# Shaping a nanobody against a mussel protein

How can one binder cover exposed greasy side chains while satisfying the charges around them? That is the problem on this largely helical face of a DALR anticodon binding domain-containing protein from Dreissena polymorpha. Nothing here is measured in a lab: the structures and outcomes all come from computation.

Target: MYNCARLATLFEHFQQAVLDGTYPDLPELEEVDFSMLKEEQEWELLFAYVATFPDLVKQTVEDFITAGSVAVSINTHKVCQMLGTLCRCLSSYYSRFHILGESRDHLYPQMFARLYLLKAVHQVMVNSLHLLGITPQNQL

Starting nanobody: QVQLQESGGGLVQAGGSLRLSCAVSGIILEYGARYWYRQAPGKQRELVAIIAYNGLSGYADSAKGRFTISRDNTKNTVYLQMDNLKPEDTAVYYCNARDGDEHYWGQGTQVTVSS

Folding the sequences together gives this model.
């Protein structure tokens, strides 16, 4: 929850800076150079959490349909564990790097790649909280 | 307690191949990514490859096309297949797992590529 609010605030700050003329607007996703994500924490966010999330969701839904309430508790635990480690990784990354940096043309490609990565991370966190909210009991 | 143990290093002629293994034991998130790093004498440790739980992998430019990372989640083991080895690949190779700021490292395995 805290990290979700932090990311939402980041995106609001970026949008305000675009309106103020400080930054150009985000380019289309296919125009972004994701090779600008060189930091180890960025690779972890992308590969450990963003890229694998669809498989986690699929597993959660399949177990929910097949095995009943006990399987639901087990899958909720995995989502909680994943969300916990994701939050720790994001906090480490956010404390070490400025996402919204100086307004210089050569710095924008990295900023854009980071913003899109963090939008995906934010979506994973939102979807995870939604999955936890559909458990039959308040087991958060 | 998380423990990582690398094996499979050795001396090989340029153009040769080696396969490194990393056995991971202890309590760590199974859905976490696993990493291979290397450190040549006098150089900074550098990331070589990353693999996600579902097998999606990424490589540093120096490794692309020659190295393949893989994992066997039932054995909790990570592999690095290194083909067409070059003298500049000479380094100590480390596997790594993470939880936030916590980094878990093995002791490393020496790879030496002679010209």
């Amino acid at each position: 929850m805290y990290n979700c609010a932090r990311l939402a605030t980041l995106f609001e700050h970026f949008q305000q800076a675009v309106l103020d003329g400080t930054y150009p607007d985000l380019p289309e996703l296919e125009e972004v150079d994701f090779s600008m994500l060189k930091e180890e924490q960025e690779w972890e966010l992308l590969f450990a959490y963003v890229a694998t999330f669809p498989d986690l969701v699929k597993q959660t839904v399949e177990d929910f349909i097949t095995a009943g309430s006990v399987a639901v508790s087990i899958n909720t635990h995995k989502v909680c564990q994943m969300l916990g480690t994701l939050c720790r990784c994001l906090s480490s990354y956010y404390s070490r790097f400025h996402i919204l940096g100086e307004s210089r043309d050569h710095l924008y490609p990295q900023m854009f790649a980071r913003l899109y990565l963090l939008k995906a991370v934010h979506q994973v966190m939102v979807n995870s909280l939604h999955l936890l909210g559909i458990t039959p009991q308040n087991q958060l | 307690q998380v423990q990582l143990q690398e094996s499979g290093g050795g001396l090989v002629q340029a153009g040769g191949s080696l396969r490194l293994s990393c056995a991971v034991s202890g309590i760590i998130l199974e859905y976490g990514a696993r990493y291979w790093y290397r450190q040549a004498p006098g150089k900074q440790r550098e990331l070589v490859a990353i693999i996600a739980y579902n097998g999606l992998s990424g490589y540093a430019d120096s490794a692309k096309g020659r190295f393949t990372i893989s994992r066997d989640n039932t054995k909790n083991t990570v592999y690095l297949q290194m083909d067409n080895l070059k003298p500049e690949d000479t380094a100590v190779y480390y596997c790594n797992a993470r939880d936030g700021d916590e980094h878990y490292w093995g002791q490393g395995t020496q790879v030496t590529v002679s010209s």

Numbering is sequential along each chain, not by an antibody scheme. Every change is to the nanobody, and each mutant is built on and compared with the current lead, the best design so far.

## 1. What does Y59M do?

Y59, in CDR2, only grazes target W43. With methionine, the nanobody is predicted to bind more tightly and becomes the current lead. M59 is just as peripheral, but framework L47 now packs against target E40, and framework D61 forms a salt bridge with target K38. The benefit may therefore be indirect.

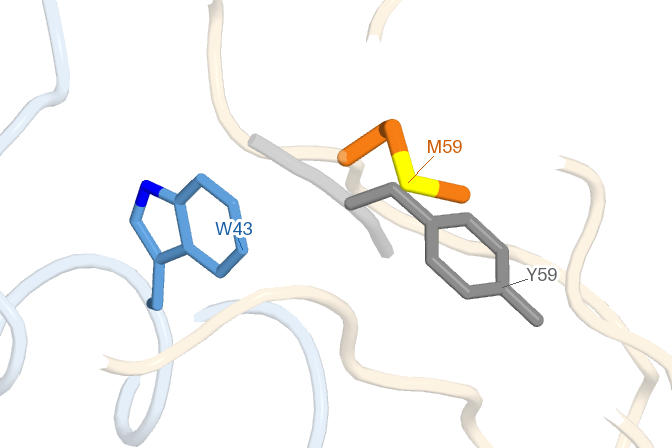
Y59M near target W43, with the old side chain gray, the new one orange and the target blue. In every panel, a dashed line is a polar contact in that particular model; the text goes by what most predictions agree on, which may be fewer bonds.

## 2. How do Y31L, Y53I and D99S fare together?

Y31 rests on target L56, Y53 rests on target D55, and D99 hydrogen-bonds to target Q81. The predicted effect is negative. L31 keeps its partner and I53 adds target T52, but S99 hardly reaches Q81. The lost hydrogen bond could matter, though no change is isolated.

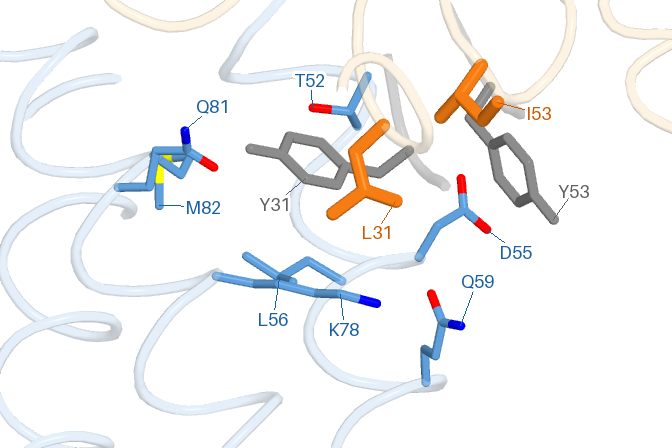
Y31L and Y53I beside target T52, D55 and L56.

## 3. What about L29F with G58N?

L29, in CDR1, has no consistent partner, while G58, in CDR2, skims target W43 and F47. The pair is predicted to strengthen binding and is carried forward. F29 lies against target T52, L56 and K78, and N58 packs on W43 and F47. Either larger side chain, or both, may help by filling empty space.

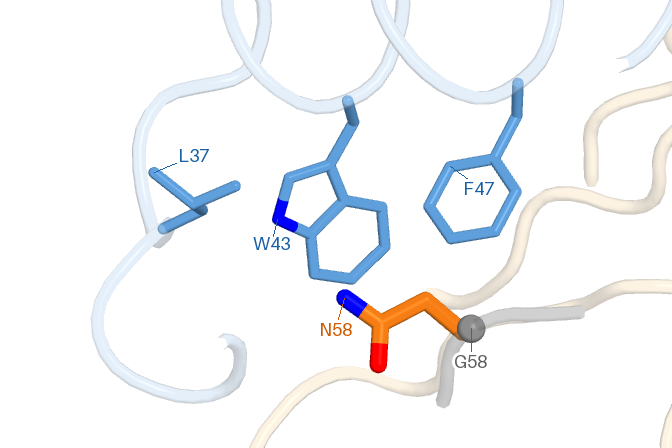
G58N beside target L37, W43 and F47.

## 4. What follows from A33P and M59Y?

A33, in CDR1, sits on target A48, and M59 brushes target W43. This mutant is predicted to bind far more weakly. P33 adds target F47 and binder R98 packs on target E44, but binder A52 loses F47. Y59 remains marginal. Restoring that tyrosine presumably gives back the earlier gain, and proline may add a cost.

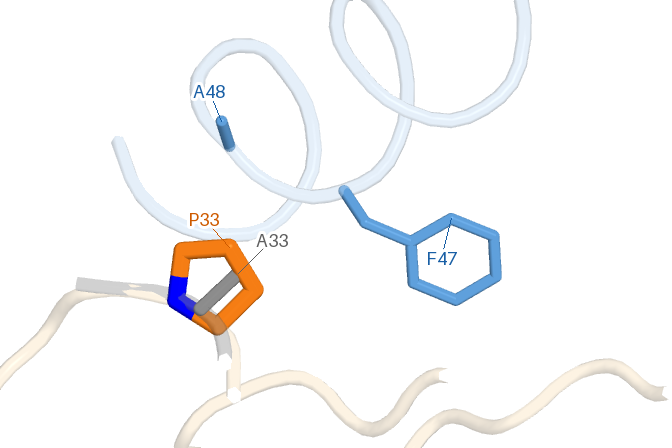
A33P beside target F47 and A48.

## 5. How does G100M fare?

G100, in CDR3, lightly touches target Q81 and T85. The predicted effect is strongly negative, even though M100 packs against target Q81 and M82. The contacts do not explain this; perhaps the loop needs glycine's backbone freedom.

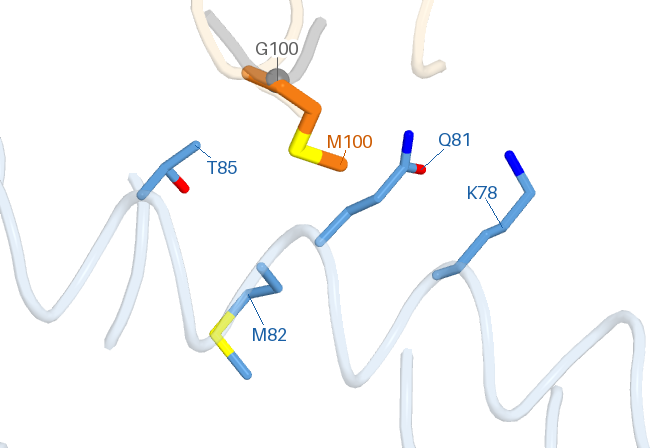
G100M among target K78, Q81, M82 and T85.

## 6. What do I50F, A52V and R98V do?

I50 covers target W43 and F47, A52 touches F47, and R98 forms a salt bridge with target E44. The trio is predicted to weaken binding greatly. F50 keeps its partners and V52 adds target A48 and T52, but V98 can only pack against E44. The nanobody shifts, with F29 gaining contacts and Y31 losing target T52, D55 and Q59. Crowding and the lost charge pair are both plausible causes.

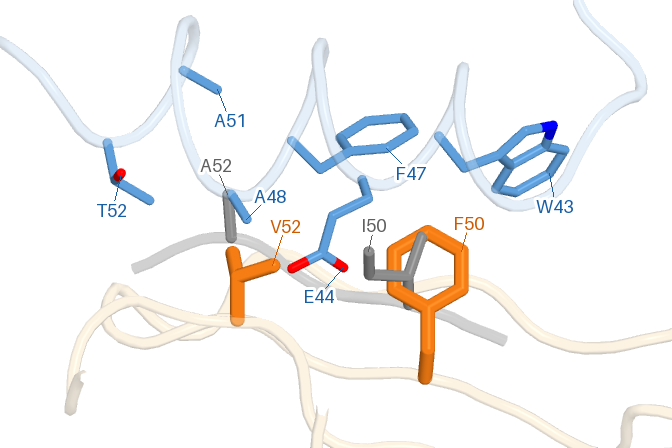
A52V and I50F facing target W43, F47, A48 and T52.

## 7. What does A33P do alone?

A33 again starts against target A48. The mutant is predicted to bind more weakly. P33 keeps that contact, and binder Y35 and R98 gain hydrogen bonds to target E44 and Y49, but binder A52 again loses target F47. Proline's rigid ring may disturb neighboring packing. The larger drop in mutant 4 suggests that M59Y carries its own penalty.

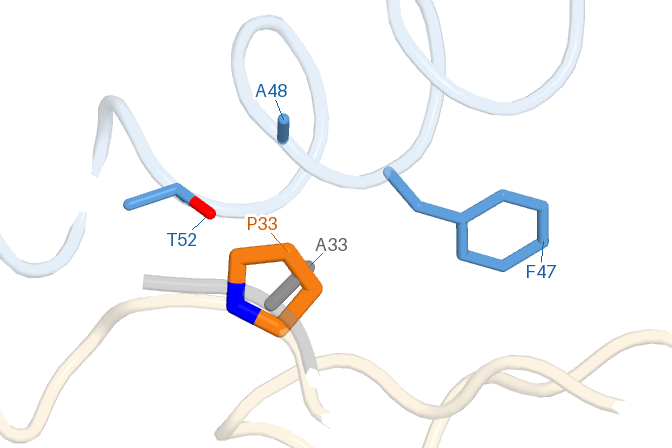
A33P near target F47, A48 and T52.

## 8. What happens with N54M?

N54, in CDR2, makes glancing contact with target A51 and D55. The predicted effect is negative. M54 packs on target T52 and D55, while binder A52 loses target F47 and binder Y53 loses D55. The longer side chain seems to gain contact at its neighbors' expense.

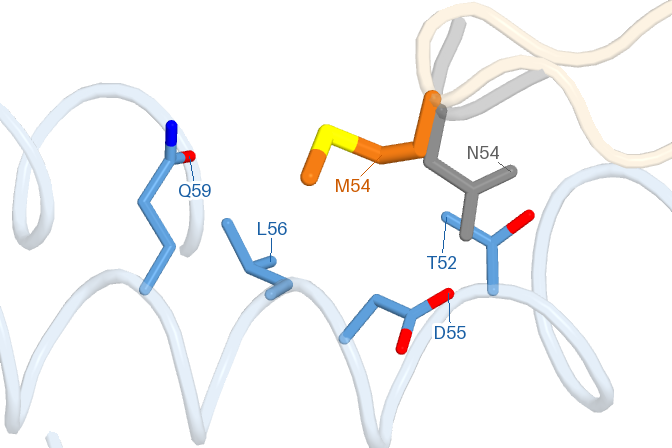
N54M near target T52 and D55, with the old binder laid onto the new pose.

## 9. How do F29Y, A52P and S57P fare?

F29 lies on target T52, L56 and K78; A52 packs on target F47, which S57 only brushes. This mutant is predicted to bind far more weakly, and no reliable binding arrangement emerges. Two prolines could distort CDR2, or the added hydroxyl could fit poorly, but their effects cannot be separated.

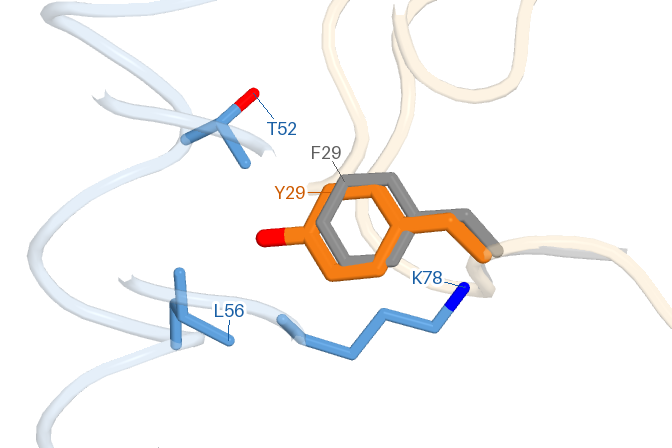
F29Y near target T52, L56 and K78, with the mutant laid onto the earlier design's pose.

## 10. What about Y31Q, L56W and G100N?

Y31 packs on target D55 and Q59, hydrogen-bonds to Q59, and makes a backbone hydrogen bond with target T52. Binder L56 rests on target F47, and G100 skims target Q81 and T85. The combination is predicted to weaken binding. W56 adds target L46 and A51, and N100 hydrogen-bonds to Q81, but Q31 loses Q59. That loss, or replacing the glycine, may outweigh the additions.

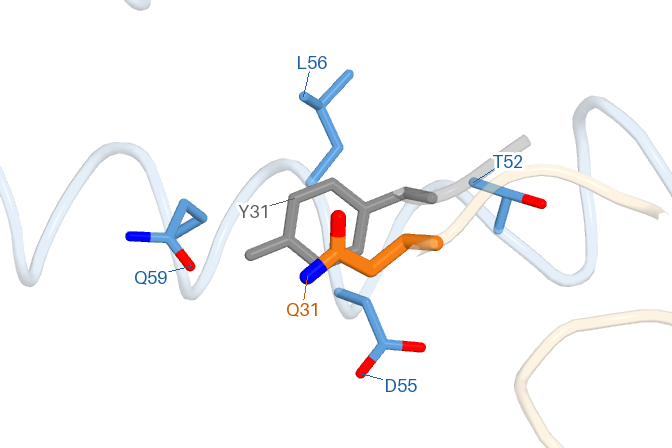
Y31Q beside target T52, D55, L56 and Q59.

## 11. What does Y31F change?

This removes the hydroxyl from Y31, which contacts target T52, D55 and Q59. Predicted binding is about the same, and the current lead stays. F31 loses the hydrogen bond to Q59, keeps the other contacts and adds target L56. The hydroxyl appears dispensable, perhaps because nonpolar packing compensates.

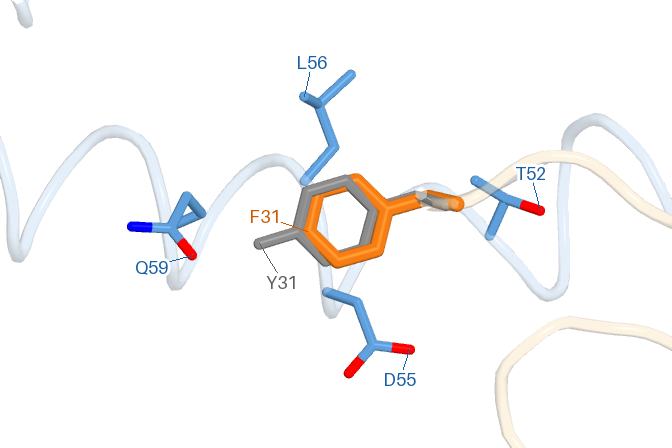
Y31F beside target T52, D55, L56 and Q59.

## 12. How does N58D fare?

N58 lies against target W43 and F47. The predicted effect is negative, although D58 touches the same rings. Since the shapes are similar, the likely cost is stripping water from a charge beside a nonpolar surface.

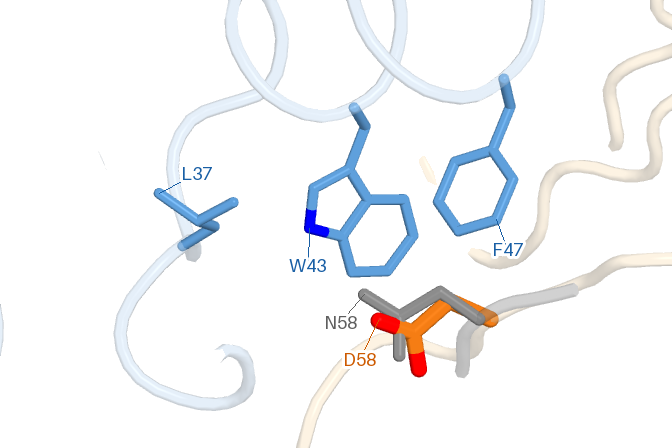
N58D beside target L37, W43 and F47.

## 13. What does L56V do?

Binder L56 packs against target F47. The mutant is predicted to bind more weakly. V56 still reaches the ring, but binder A52 no longer does. The shorter, beta-branched valine may seat CDR2 less snugly.

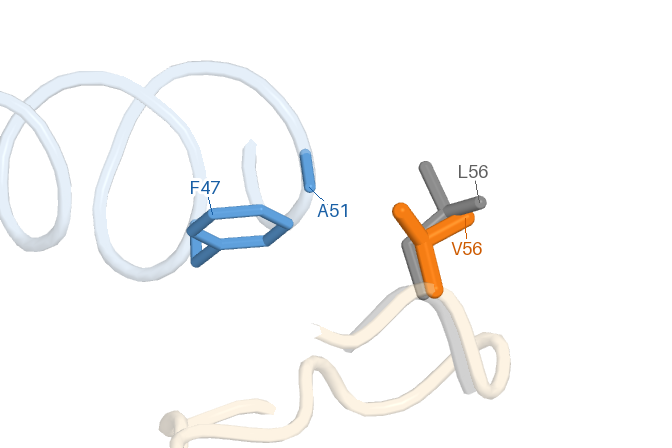
L56V near target F47 and A51.

## 14. What happens with N58R?

N58, the neighbor of target W43 and F47, now takes a positive charge. This is predicted to weaken binding. R58 keeps both rings and hydrogen-bonds to the backbone of target S35 and L37. Elsewhere, binder E30 pairs with target K78, among other gains, but the bonds from binder Y31 to target Q59 and binder D61 to target K38 disappear. Together with N58D, this suggests a preference for a neutral residue.

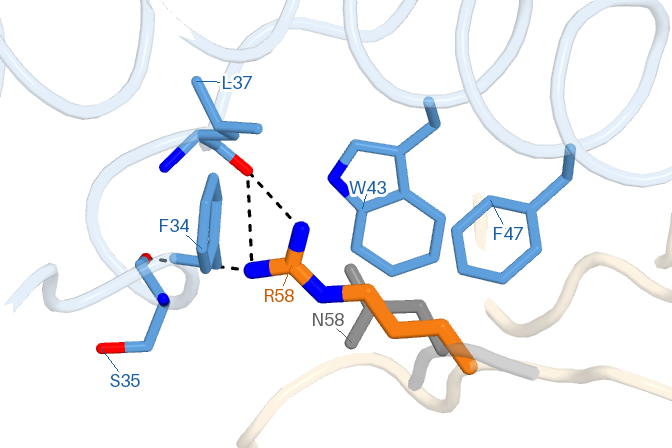
N58R among target S35, L37, W43 and F47.

## 15. What follows from S57V and G100Y?

S57 grazes target F47, and G100 grazes target Q81 and T85. The predicted effect is strongly negative, with no dependable placement of the nanobody. Every mutant replacing G100 has fared worse, which casts suspicion on the tyrosine, though valine may contribute.

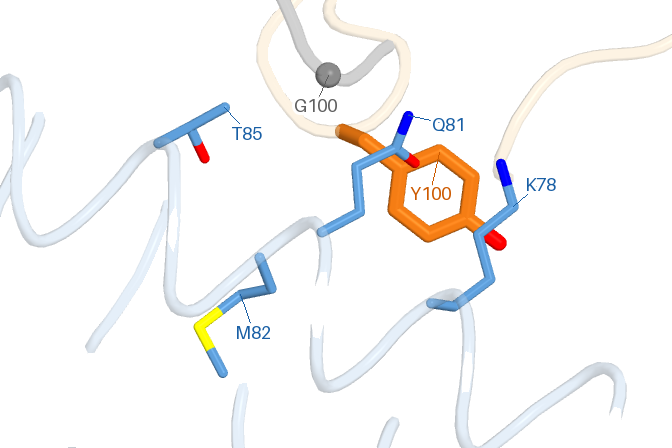
G100Y near target Q81, M82 and T85, with the mutant laid onto the earlier design's pose.

## 16. What do Y31L, S57G and D101Y do?

Y31 contacts target T52, D55 and Q59, S57 brushes target F47, and D101, in CDR3, forms a salt bridge with target R88. This mutant is predicted to bind more tightly and becomes the current lead. L31 gives up the hydrogen bonds but packs on target D55, L56 and Q59. G57 stays peripheral, while Y101 lies against target T85 and R88. Packing may more than repay the lost polar bonds, but no single change can be credited, and Y31L also appeared in the unfavorable mutant 2.

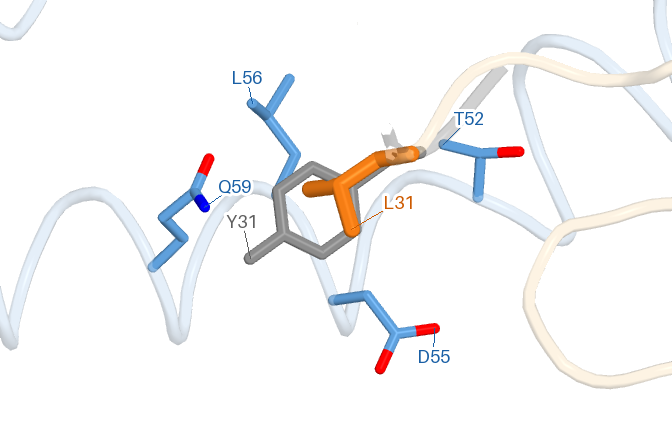
Y31L beside target T52, D55, L56 and Q59.

## 17. How does L31R fare?

L31 nestles against target D55, L56 and Q59. Arginine is predicted to weaken binding sharply. R31 keeps D55 and Q59 and hydrogen-bonds to the latter, but leaves target L56. Target K78 loses both its packing with binder F29 and its salt bridge with binder D99. A positive charge near that lysine may unsettle the patch.

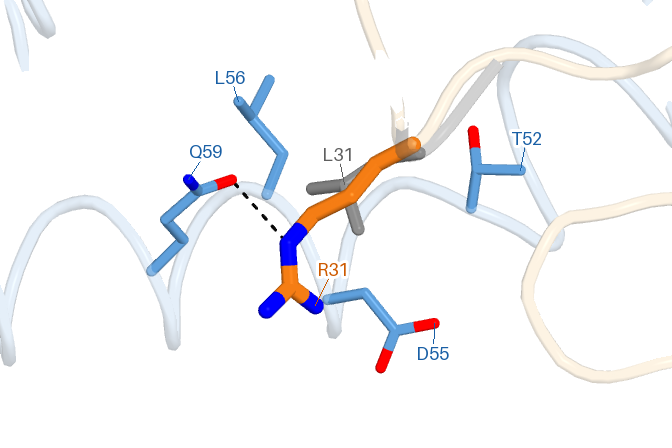
L31R beside target T52, D55, L56 and Q59.

## What does this target want from a binder?

The best design is mutant 16, carrying L29F, Y31L, S57G, G58N, Y59M and D101Y. It is predicted to bind far more tightly than the start, with a moderately confident modelled interface.

Final nanobody: QVQLQESGGGLVQAGGSLRLSCAVSGIIFELGARYWYRQAPGKQRELVAIIAYNGLGNMADSAKGRFTISRDNTKNTVYLQMDNLKPEDTAVYYCNARDGYEHYWGQGTQVTVSS

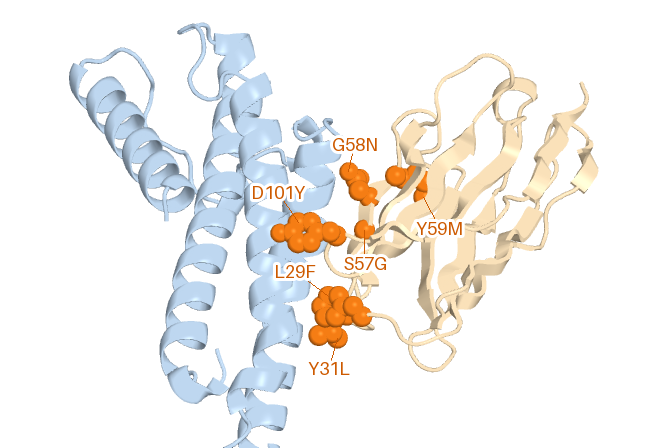
The final complex, with the target pale blue, the binder pale orange and side chains that differ from the start as orange spheres.

The predictions favor covering two patches. Target W43 and F47 take aliphatic side chains at binder positions 47, 50 and 56, plus a neutral asparagine at 58. The area around target L56 takes phenylalanine at binder 29 and leucine or an uncharged ring at 31. Nearby, binder Y53 rests on target D55, and Y101 on target T85 and R88.

Polar anchors complete the modelled interface: binder D61, R98 and D99 pair with target K38, E44 and K78, respectively, and binder E30 and Y37 hydrogen-bond to target Q59 and E40.

On the binder, the predictions favor keeping A33, N54, L56, M59 and G100. They disfavor either charge at 58, arginine at 31 and proline at 33. Extra contacts are a poor guide, especially when they cost existing packing on target F47.